User: My target is a bacterial N-acetyltransferase domain-containing protein: MIREIRVEDAASFLQLSKQLDEETKFMLYETGERKTTVEQQEKMVHRFIENEYATIFVAVKEERIVGFILVDGNNIQRKRHVAGIVIGILQEYSGRGIGTSLFKEVEKWARLHDVWRLELTVMAHNTRAQALL

My starting design is an antibody Fv: VH: QVQLQQSRAELARPGASVKMSCKASGYGSTIKRMQWVKQRPGQALEWIGYIKFAYGTEKNNQKFKDKATLTADKSSSTAYMQLSSLTSDDSAVYYCARAVDGREYWGQGTTLTVSS VL: DIVLTQSPAILSVTPGDSVSLSCRASQSVSSILHWYQQRSHESPRLLITYASTRASGIPSRFSGNGSGTDFTLNINSVETEDFGMYFCQQKFSTPYTFGGGTKLEIK

The predicted pose of the binder on its target:
């Protein structure tokens, strides 16, 4: 199931982030380095939900978040039709069409928000993703 | 500068319906959600719900499910609230509010008076 | 629904006094609790976000603390412009409920 993130997802999203820290070098933290509490994660998710230029879609399997796609839009008028994206999927769930499903939701979001261009970015160059992840 | 301009005061009879508006303005104004809040004279604020502009979908407080209908016109940056089957309990000031970049903007309020 | 209980209902003070307003949630709202001021005949004004962060333009005499279920708004050295109603609101889960308010009035 693909849907927008909710504050109630914070604990599961934090667990996803910790597992991704172990599986990839594209996250900001080494294995075990992330010290974010569930309360801090809840606050970060709520701030993100309130942001008018961004969103996160999550992939849920058996009530667990197994993948995400972050959309980082712009409040700068000349860049409002361009959004950056960051995607992460647990290795155990790779190759099952989850990435395609996450992209489809972003395409719907982009169409509804007059975004014509999606650019894949890495964590080091995505300030909004760095604030959350 | 972001501003929320609400429609003028309404006077209605019991059983009628009214539709009030909240127009957002400001440079680069892209709206994700518009919230609606009720306040009866001398009483606390009550959250009615919000409308998501991009999707045209609402999230309502269950208390207002059959009372308030929230809609939006994305092209005019205007949110609407329709109140149906009016009673004297619906006499209140109704506010729209919007969160942007760590700030909150509130409309000036629309006063509804329901009298026979 | 998450119920927010504010106390006291009325707080009578002299300008220069320091006061604390309480907001208690019926279940945890994490730190996702906001404080508002409403002067007579005005729209609400955001004071504190996320329990403890002052909103833009809010004087430093206002501060907040708390997490989970117990929250406090502090006003250090009340000024005459501070009299009015104060509300807390949780945005942890819908419906985004408000407290009943505390009226700050001149003694």
């Amino acid at each position: 199931m693909i849907r927008e993130i909710r504050v109630e997802d914070a604990a599961s999203f934090l667990q996803l982030s910790k597992q991704l820290d172990e599986e990839t070098k594209f996250m900001l933290y080494e294995t075990g380095e992330r010290k974010t509490t569930v309360e801090q994660q809840e606050k970060m998710v709520h701030r993100f939900i309130e942001n008018e230029y961004a969103t996160i879609f999550v992939a849920v399997k058996e009530e667990r978040i197994v993948g995400f796609i972050l959309v980082d839009g712009n409040n700068i008028q000349r860049k409002r039709h361009v959004a950056g994206i960051v995607i992460g999927i647990l290795q155990e769930y790779s190759g099952r069409g989850i990435g395609t499903s996450l992209f489809k939701e972003v395409e719907k979001w982009a169409r509804l928000h007059d975004v014509w261009r999606l650019e894949l970015t890495v964590m080091a160059h995505n300030t909004r993703a760095q604030a959350l992840l | 500068q972001v501003q929320l301009q609400q429609s003028r005061a309404e006077l209605a009879r019991p059983g009628a319906s009214v539709k009030m508006s909240c127009k957002a303005s400001g440079y680069g104004s892209t709206i994700k959600r518009m919230q609606w809040v009720k306040q009866r004279p001398g009483q606390a604020l009550e959250w009615i719900g919000y409308i998501k502009f991009a999707y045209g979908t609402e999230k309502n407080n269950q208390k207002f499910k059959d009372k308030a209908t929230l809609t939006a016109d994305k092209s005019s940056s205007t949110a609407y609230m329709q109140l149906s089957s009016l009673t004297s309990d619906d006499s209140a000031v109704y506010y729209c509010a919007r969160a942007v970049d760590g700030r909150e903007y509130w409309g000036q309020g629309t006063t509804l008076t329901v009298s026979s | 629904d998450i119920v927010l209980t504010q106390s006291p209902a009325i707080l009578s003070v002299t300008p220069g006094d320091s006061v604390s307003l309480s907001c208690r949630a019926s279940q945890s709202v994490s730190s996702i609790l906001h404080w508002y001021q409403q002067r007579s005949h005005e729209s609400p004004r955001l004071l504190i976000t996320y329990a403890s962060t002052r909103a833009s333009g809010i004087p430093s005499r206002f501060s907040g603390n708390g997490s989970g279920t117990d929250f406090t708004l502090n006003i250090n050295s009340v000024e005459t412009e501070d009299f009015g109603m104060y509300f807390c609101q949780q945005k942890f889960s819908t419906p985004y409920t408000f407290g009943g308010g505390t009226k700050l009035e001149i003694k």

How does it sit on the target?

Advisor: Every structure and outcome here reflects a computational prediction of the interface, not a lab measurement. Numbering is sequential along each chain, with no antibody scheme.

On the heavy chain, CDR-H1 hydrogen-bonds to target Arg80 and Glu52, and its Lys32 reaches the target backbone at Ile49, Asn51 and Ala54. Heavy Lys52 and Arg98 form salt bridges with target Glu4 and Glu52, respectively, while heavy Ala54 and Tyr55 rest against target His113 and Leu112. The light chain covers target Val7 and the helical stretch from Glu39 to Arg47.

Each trial edits the best design so far, which we can call the template.

User: Relative to the starting template, would light F92Y be expected to raise or lower binding?

Advisor: Neither; predicted binding is about the same, so the template stays. Light Phe92, in CDR-L3, lies against target Val7. Tyrosine keeps that contact and adds packing and a hydrogen bond with target Glu42. The new bond may only repay the cost of taking both groups away from water.

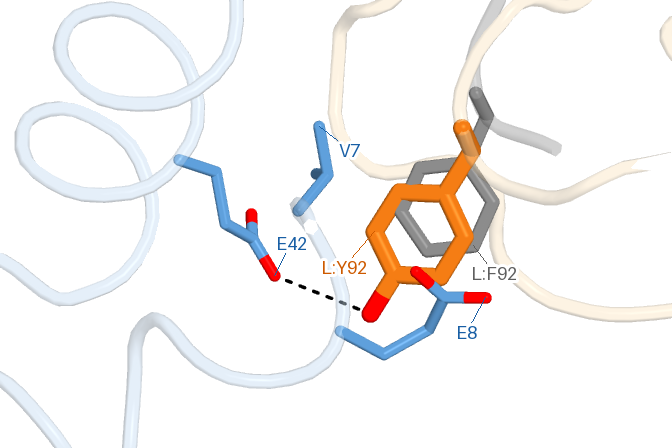
Light F92Y beside target Val7, Glu8 and Glu42, with the old side chain gray, the new one orange and target residues blue. Dashes in these pictures mark polar contacts in a single prediction; some don't hold up in repeat predictions, and the text doesn't count them.

User: Will heavy T30Q, heavy K32E and light S30R together let the binder engage more strongly?

Advisor: No, far less strongly, by prediction. In the template, heavy Thr30 bonds to target Arg80, heavy Lys32 to the target backbone, and light Ser30 to target Glu42. The variant cannot be placed reliably. Reversing the lysine's charge is a plausible cause, since glutamate cannot donate those hydrogen bonds, but this trial doesn't separate the edits.

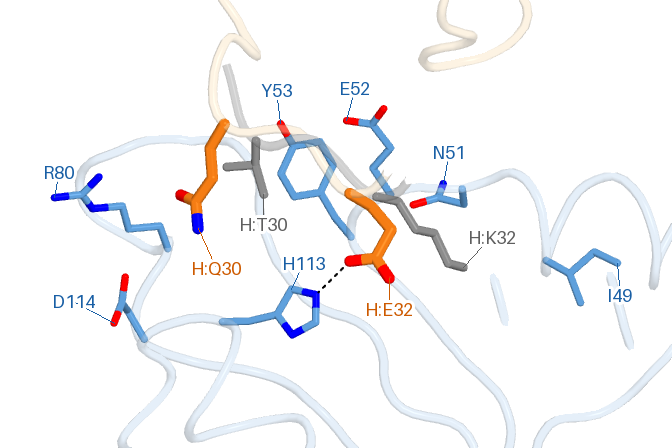
Heavy K32E and T30Q with target Ile49, Asn51, Glu52 and Arg80.

User: Judge the heavy R33Y variant: does binding drop?

Advisor: Yes, it is predicted to drop. Heavy Arg33, in CDR-H1, only grazes target Ile49. Tyrosine settles against target Glu50, but the pose shifts and neighboring heavy Lys32 loses its bonds to the target backbone. That loss probably outweighs the new packing.

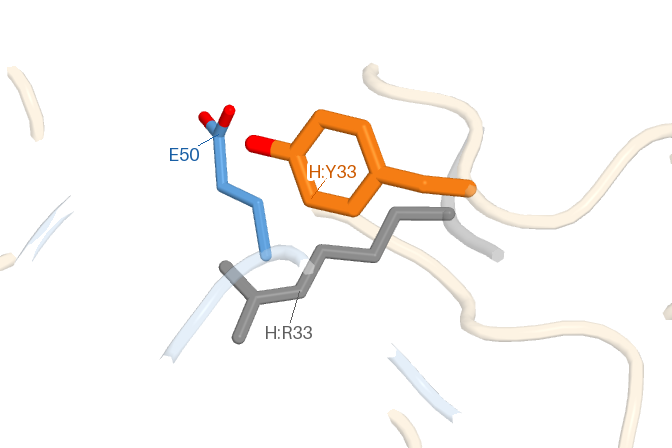
Heavy R33Y near target Glu50, with the old binder laid onto the new pose.

User: Is heavy T30R something I'd regret ordering, binding-wise?

Advisor: No, it improves predicted binding and becomes the template. Threonine at this CDR-H1 position hydrogen-bonds to target Arg80. Arginine lies along target Tyr53 and His113 and bonds to the backbone of Arg80 and His113. Its length seems to let the stem pack while the tip reaches backbone oxygens. Heavy Tyr55 also gains contact with target Lys108.

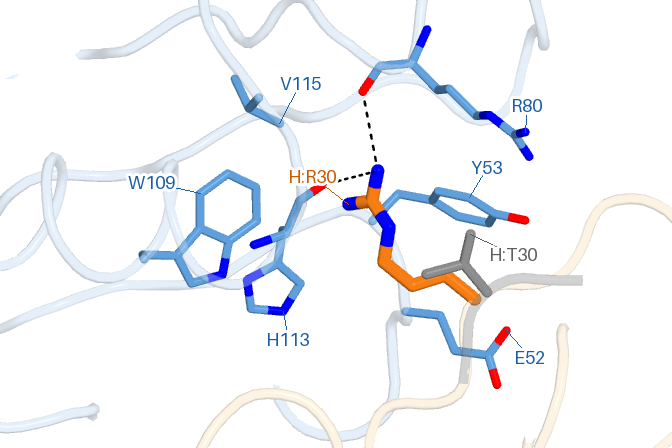
Heavy T30R among target Tyr53, Arg80, Trp109 and His113.

User: Would light S31T be expected to raise or lower binding against this template?

Advisor: Neither; it is expected to leave binding unchanged, and isn't adopted. Light Ser31, in CDR-L1, has no stable contact, and threonine merely brushes target Glu39 and Lys43, apparently too lightly to matter.

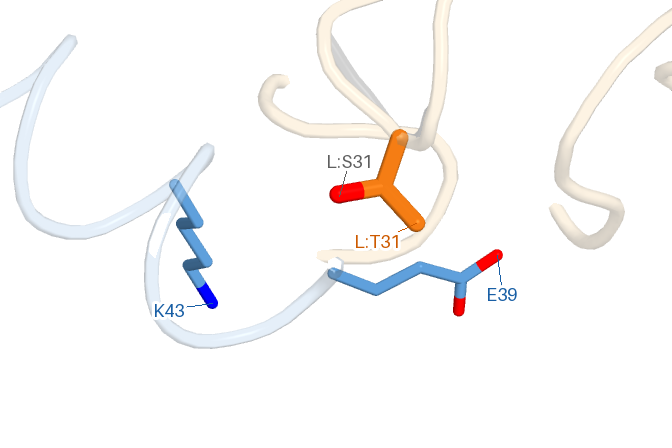
Light S31T near target Glu39 and Lys43.

User: Will heavy E104I, light S31T and light F92Y together make it engage more strongly?

Advisor: Yes, more strongly in the prediction, and all three enter the template. Light Thr31 now rests on target Glu39, and light Tyr92 adds a hydrogen bond to target Glu42. Heavy position 104, in CDR-H3, makes no lasting target contact as either residue.

Each light edit is neutral alone, though F92Y is tried on an earlier template. Small gains may add up, or removing a negative charge may help indirectly against this glutamate-rich site. The contacts don't settle which.

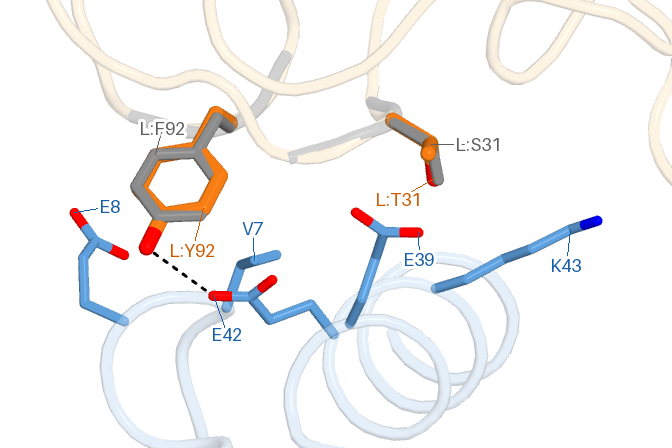
Light F92Y and S31T with target Val7, Glu39, Glu42 and Lys43.

User: Judge light Y92D: does binding drop?

Advisor: Yes, predicted binding drops sharply. The tyrosine covers target Val7 and Glu42 and bonds to the latter, whereas aspartate hardly reaches Val7 and Glu8. Losing the ring while placing a negative charge near target glutamates probably explains the fall.

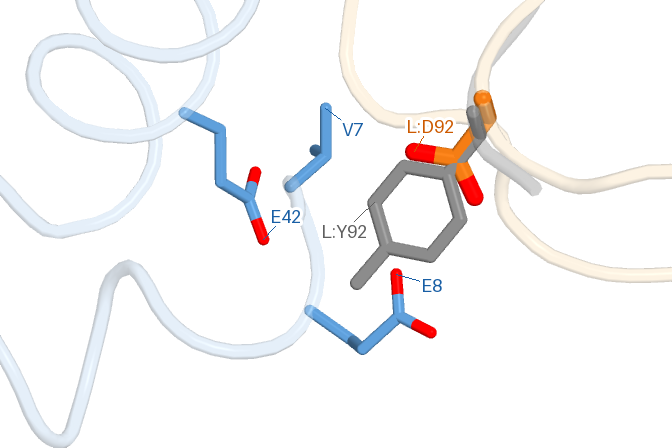
Light Y92D beside target Val7, Glu8 and Glu42.

User: Would I regret ordering heavy R30H and R33M with light T31Y?

Advisor: Probably; modelled binding gets much worse. Heavy His30 loses the arginine's bonds to the target backbone and only skims target Glu52, Tyr53 and His113. Heavy Met33 still grazes target Ile49, and light Tyr31 still meets target Glu39. The clearest loss is at heavy position 30, although any of the edits could contribute.

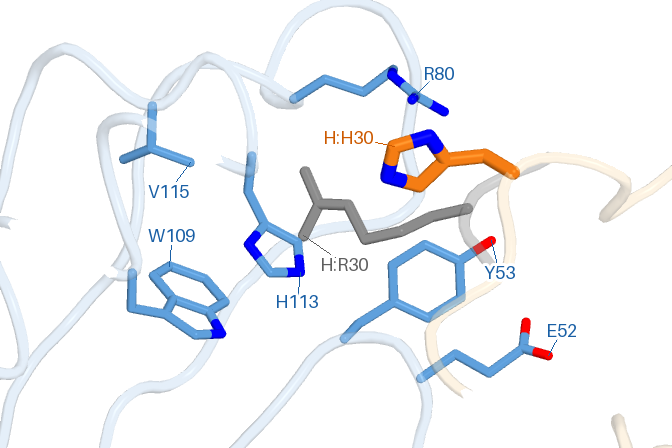
Heavy R30H among target Glu52, Tyr53, Arg80 and His113.

User: Would light I32E be expected to raise or lower binding?

Advisor: Lower it greatly, according to the prediction. Light Ile32, in CDR-L1, sits against target Lys43 and His46. With glutamate there is no dependable pose, so no new contacts can be read. Despite the nearby lysine, this spot seems to call for nonpolar packing, and target Glu42 may repel an acid.

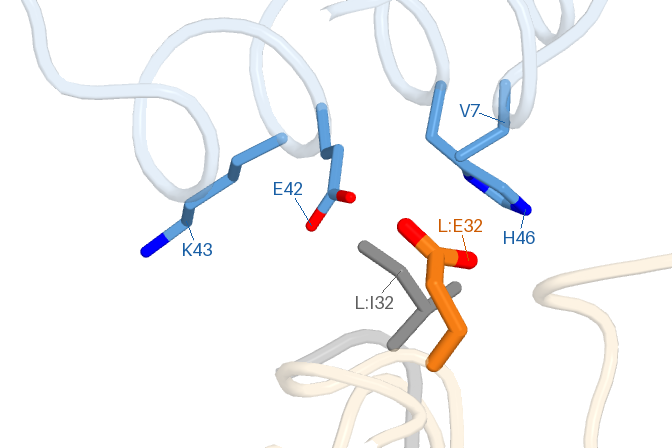
Light I32E with target Val7, Glu42, Lys43 and His46.

User: Will heavy A54Y let the binder engage more strongly?

Advisor: No, about as strongly in the model, so alanine stays. Both side chains at this CDR-H2 position touch target Leu112 and His113. Heavy Lys32 gains a bond to the backbone of target Phe48, but the ring itself finds no new partner, which may be why it adds little.

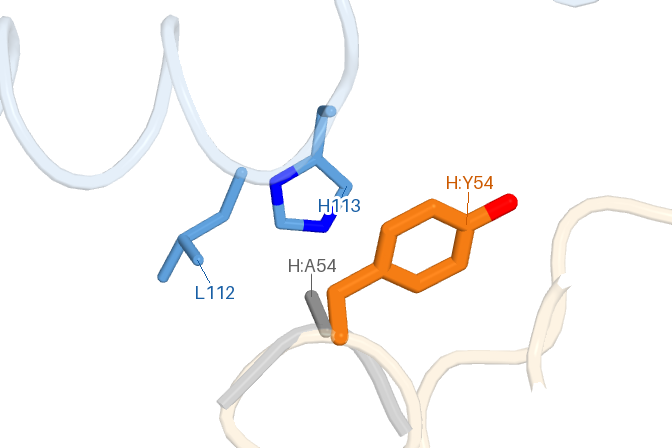
Heavy A54Y beside target Leu112 and His113.

User: Judge the variant with heavy G28P, R30K and K32R: does binding drop?

Advisor: Yes, computed binding drops. Locally, these CDR-H1 edits look reasonable. Heavy Pro28 packs against target Tyr53, heavy Lys30 keeps the backbone bonds, and heavy Arg32 adds a salt bridge to target Glu4. However, position 30 stops packing against target His113, and heavy Tyr55 and Ala99 lose target Lys108 and Glu50, respectively. Lost packing may outweigh the gains, but no single edit can be blamed.

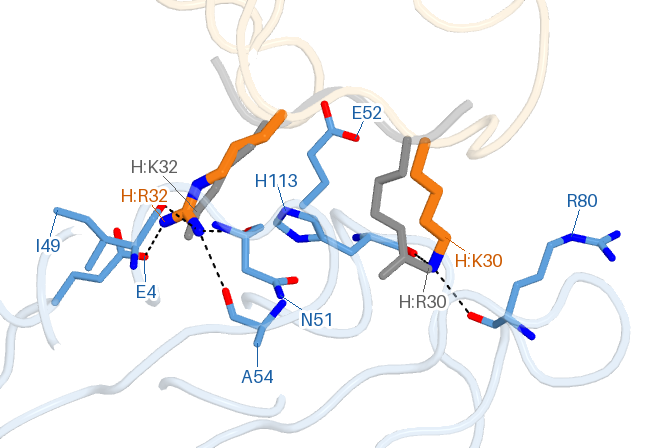
Heavy K32R and R30K with target Glu4, Ile49, Glu52, Arg80 and His113.

User: Is light S30V an edit I'd regret ordering?

Advisor: Probably; predicted binding gets far worse. Light Ser30, in CDR-L1, hydrogen-bonds to target Glu42. Valine touches target Glu39 and Glu42 but has no hydroxyl, so it likely crowds charged groups without offering a partner. Light Lys91 also loses its packing against target His46.

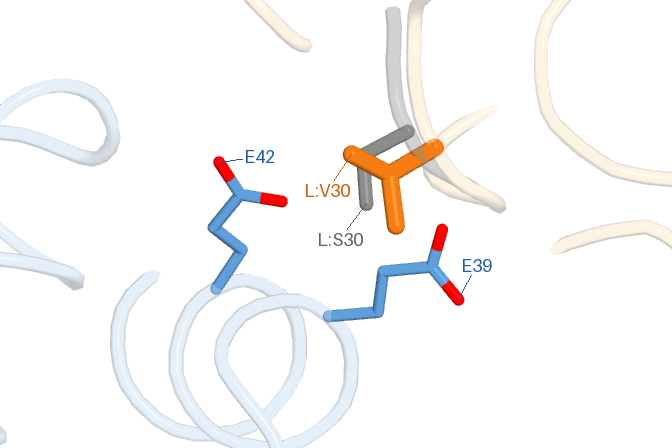
Light S30V beside target Glu39 and Glu42.

User: Would heavy K52R, A54W and Y55A together raise or lower binding?

Advisor: Lower it, the prediction says. In CDR-H2, Arg52 loses the lysine's salt bridge to target Glu4, and Ala55 gives up the tyrosine's contacts with target Lys108 and Leu112. Heavy Trp54 meets the same target residues as alanine, Leu112 and His113. Its bulk apparently can't make up for the losses, whose separate costs are unknown.

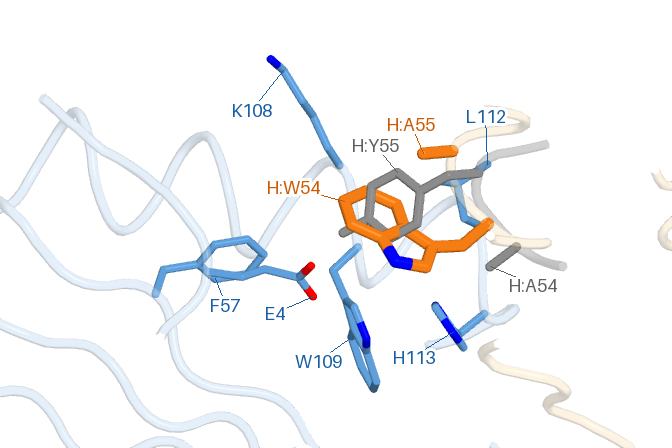
Heavy A54W and Y55A with target Glu4, Lys108, Leu112 and His113.

User: Will heavy R30Q let it engage more strongly?

Advisor: No, it is expected to engage less strongly. Glutamine stays against target Tyr53 and bonds to it through its own backbone, but loses the packing with target His113 and the bonds to the backbone of Arg80 and His113. This supports the idea that arginine's reach and charged tip matter here.

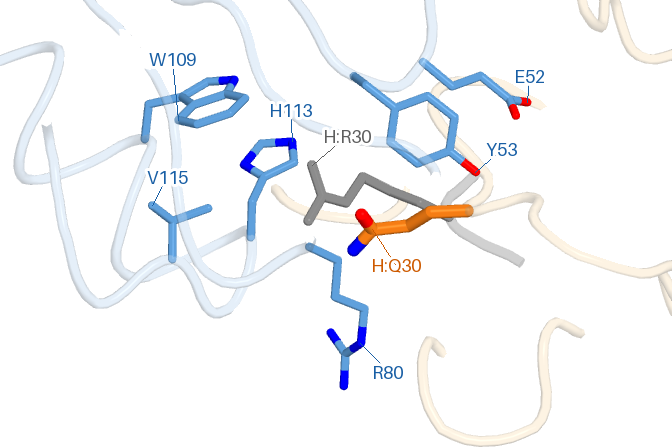
Heavy R30Q among target Tyr53, Arg80 and His113.

User: Judge heavy Y55I: does binding drop?

Advisor: Yes, it drops in the prediction. Tyrosine spans target Lys108 and Leu112, a helical turn apart, while isoleucine reaches only Leu112. Being hydrophobic seems insufficient without the ring's length and broad face.

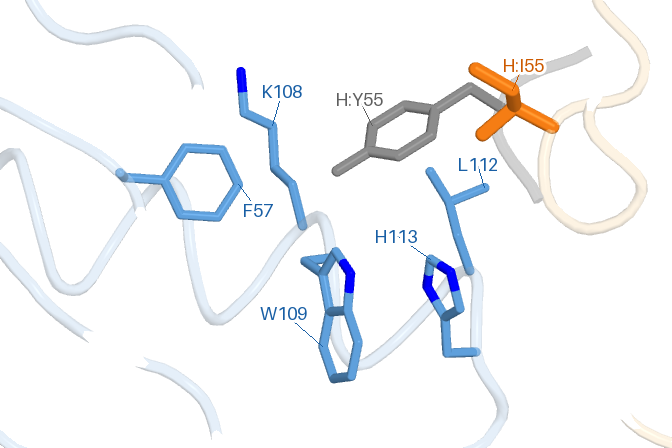
Heavy Y55I near target Lys108, Trp109 and Leu112.

User: Would I regret ordering light S30Y?

Advisor: Probably; computed binding gets much worse. Tyrosine leans on target Glu42 without serine's hydrogen bond, and light Tyr92 loses its own bond to that glutamate. Taken with the valine trial, this suggests the position needs a hydroxyl on a small side chain.

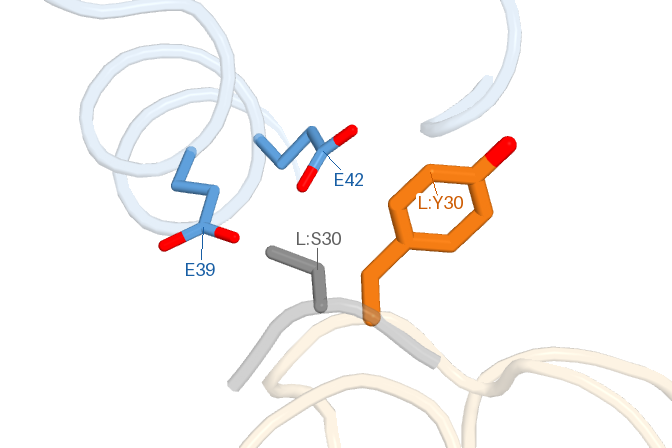
Light S30Y beside target Glu39 and Glu42.

User: Would light Y50V be expected to raise or lower binding?

Advisor: It is predicted to raise it, and the variant becomes the template. Light Tyr50, in CDR-L2, lies across target Lys43, His46 and Arg47 and bonds to His46. Valine only brushes Lys43 and His46, and light Ser30 and Thr31 lose some packing too.

The gains lie elsewhere: heavy Lys32 and Arg33 form salt bridges with target Glu4, and Lys32 bonds to the backbone of target Phe48. Removing the ring may let the heavy chain settle more closely.

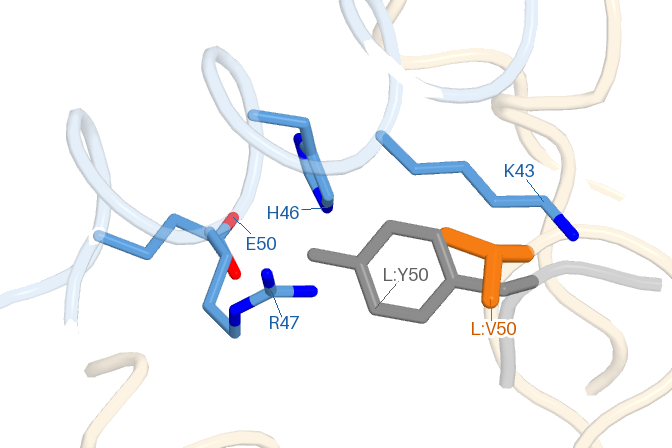
Light Y50V with target Lys43, His46, Arg47 and Glu50.

User: Which design is best overall?

Advisor: The one carrying heavy T30R and E104I with light S31T, Y50V and F92Y. It is predicted to bind far better than the start, with a confidently modelled interface.

Its sequence is: VH: QVQLQQSRAELARPGASVKMSCKASGYGSRIKRMQWVKQRPGQALEWIGYIKFAYGTEKNNQKFKDKATLTADKSSSTAYMQLSSLTSDDSAVYYCARAVDGRIYWGQGTTLTVSS VL: DIVLTQSPAILSVTPGDSVSLSCRASQSVSTILHWYQQRSHESPRLLITVASTRASGIPSRFSGNGSGTDFTLNINSVETEDFGMYFCQQKYSTPYTFGGGTKLEIK

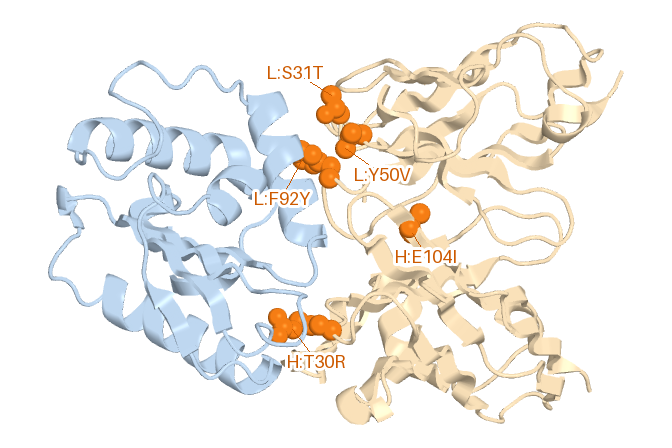
The final complex, with the target pale blue, the binder pale orange and side chains that differ from the start as orange spheres.

User: What does this target want from a binder?

Advisor: The predictions favor positive, hydrogen-bond-donating side chains on the heavy chain. Heavy Arg30 reaches the target backbone at Arg80 and His113, and heavy Lys32 holds it around Ile49. Heavy Lys32, Arg33 and Lys52 surround target Glu4, while heavy Arg98 pairs with target Glu52. Heavy position 55 favors tyrosine across target Lys108 and Leu112, and heavy 54 accepts alanine or tyrosine.

On the light chain, they favor a small Ser30 bonding to target Glu42, nonpolar Ile32 against target Lys43 and His46, an aromatic residue at 92 over target Val7, and valine over tyrosine at 50.

They disfavor acids at light 32 and 92, larger residues at light 30, shorter ones at heavy 30 and 55, and tyrosine at heavy 33, where a new local contact comes with the loss of heavy Lys32's hold on the target backbone.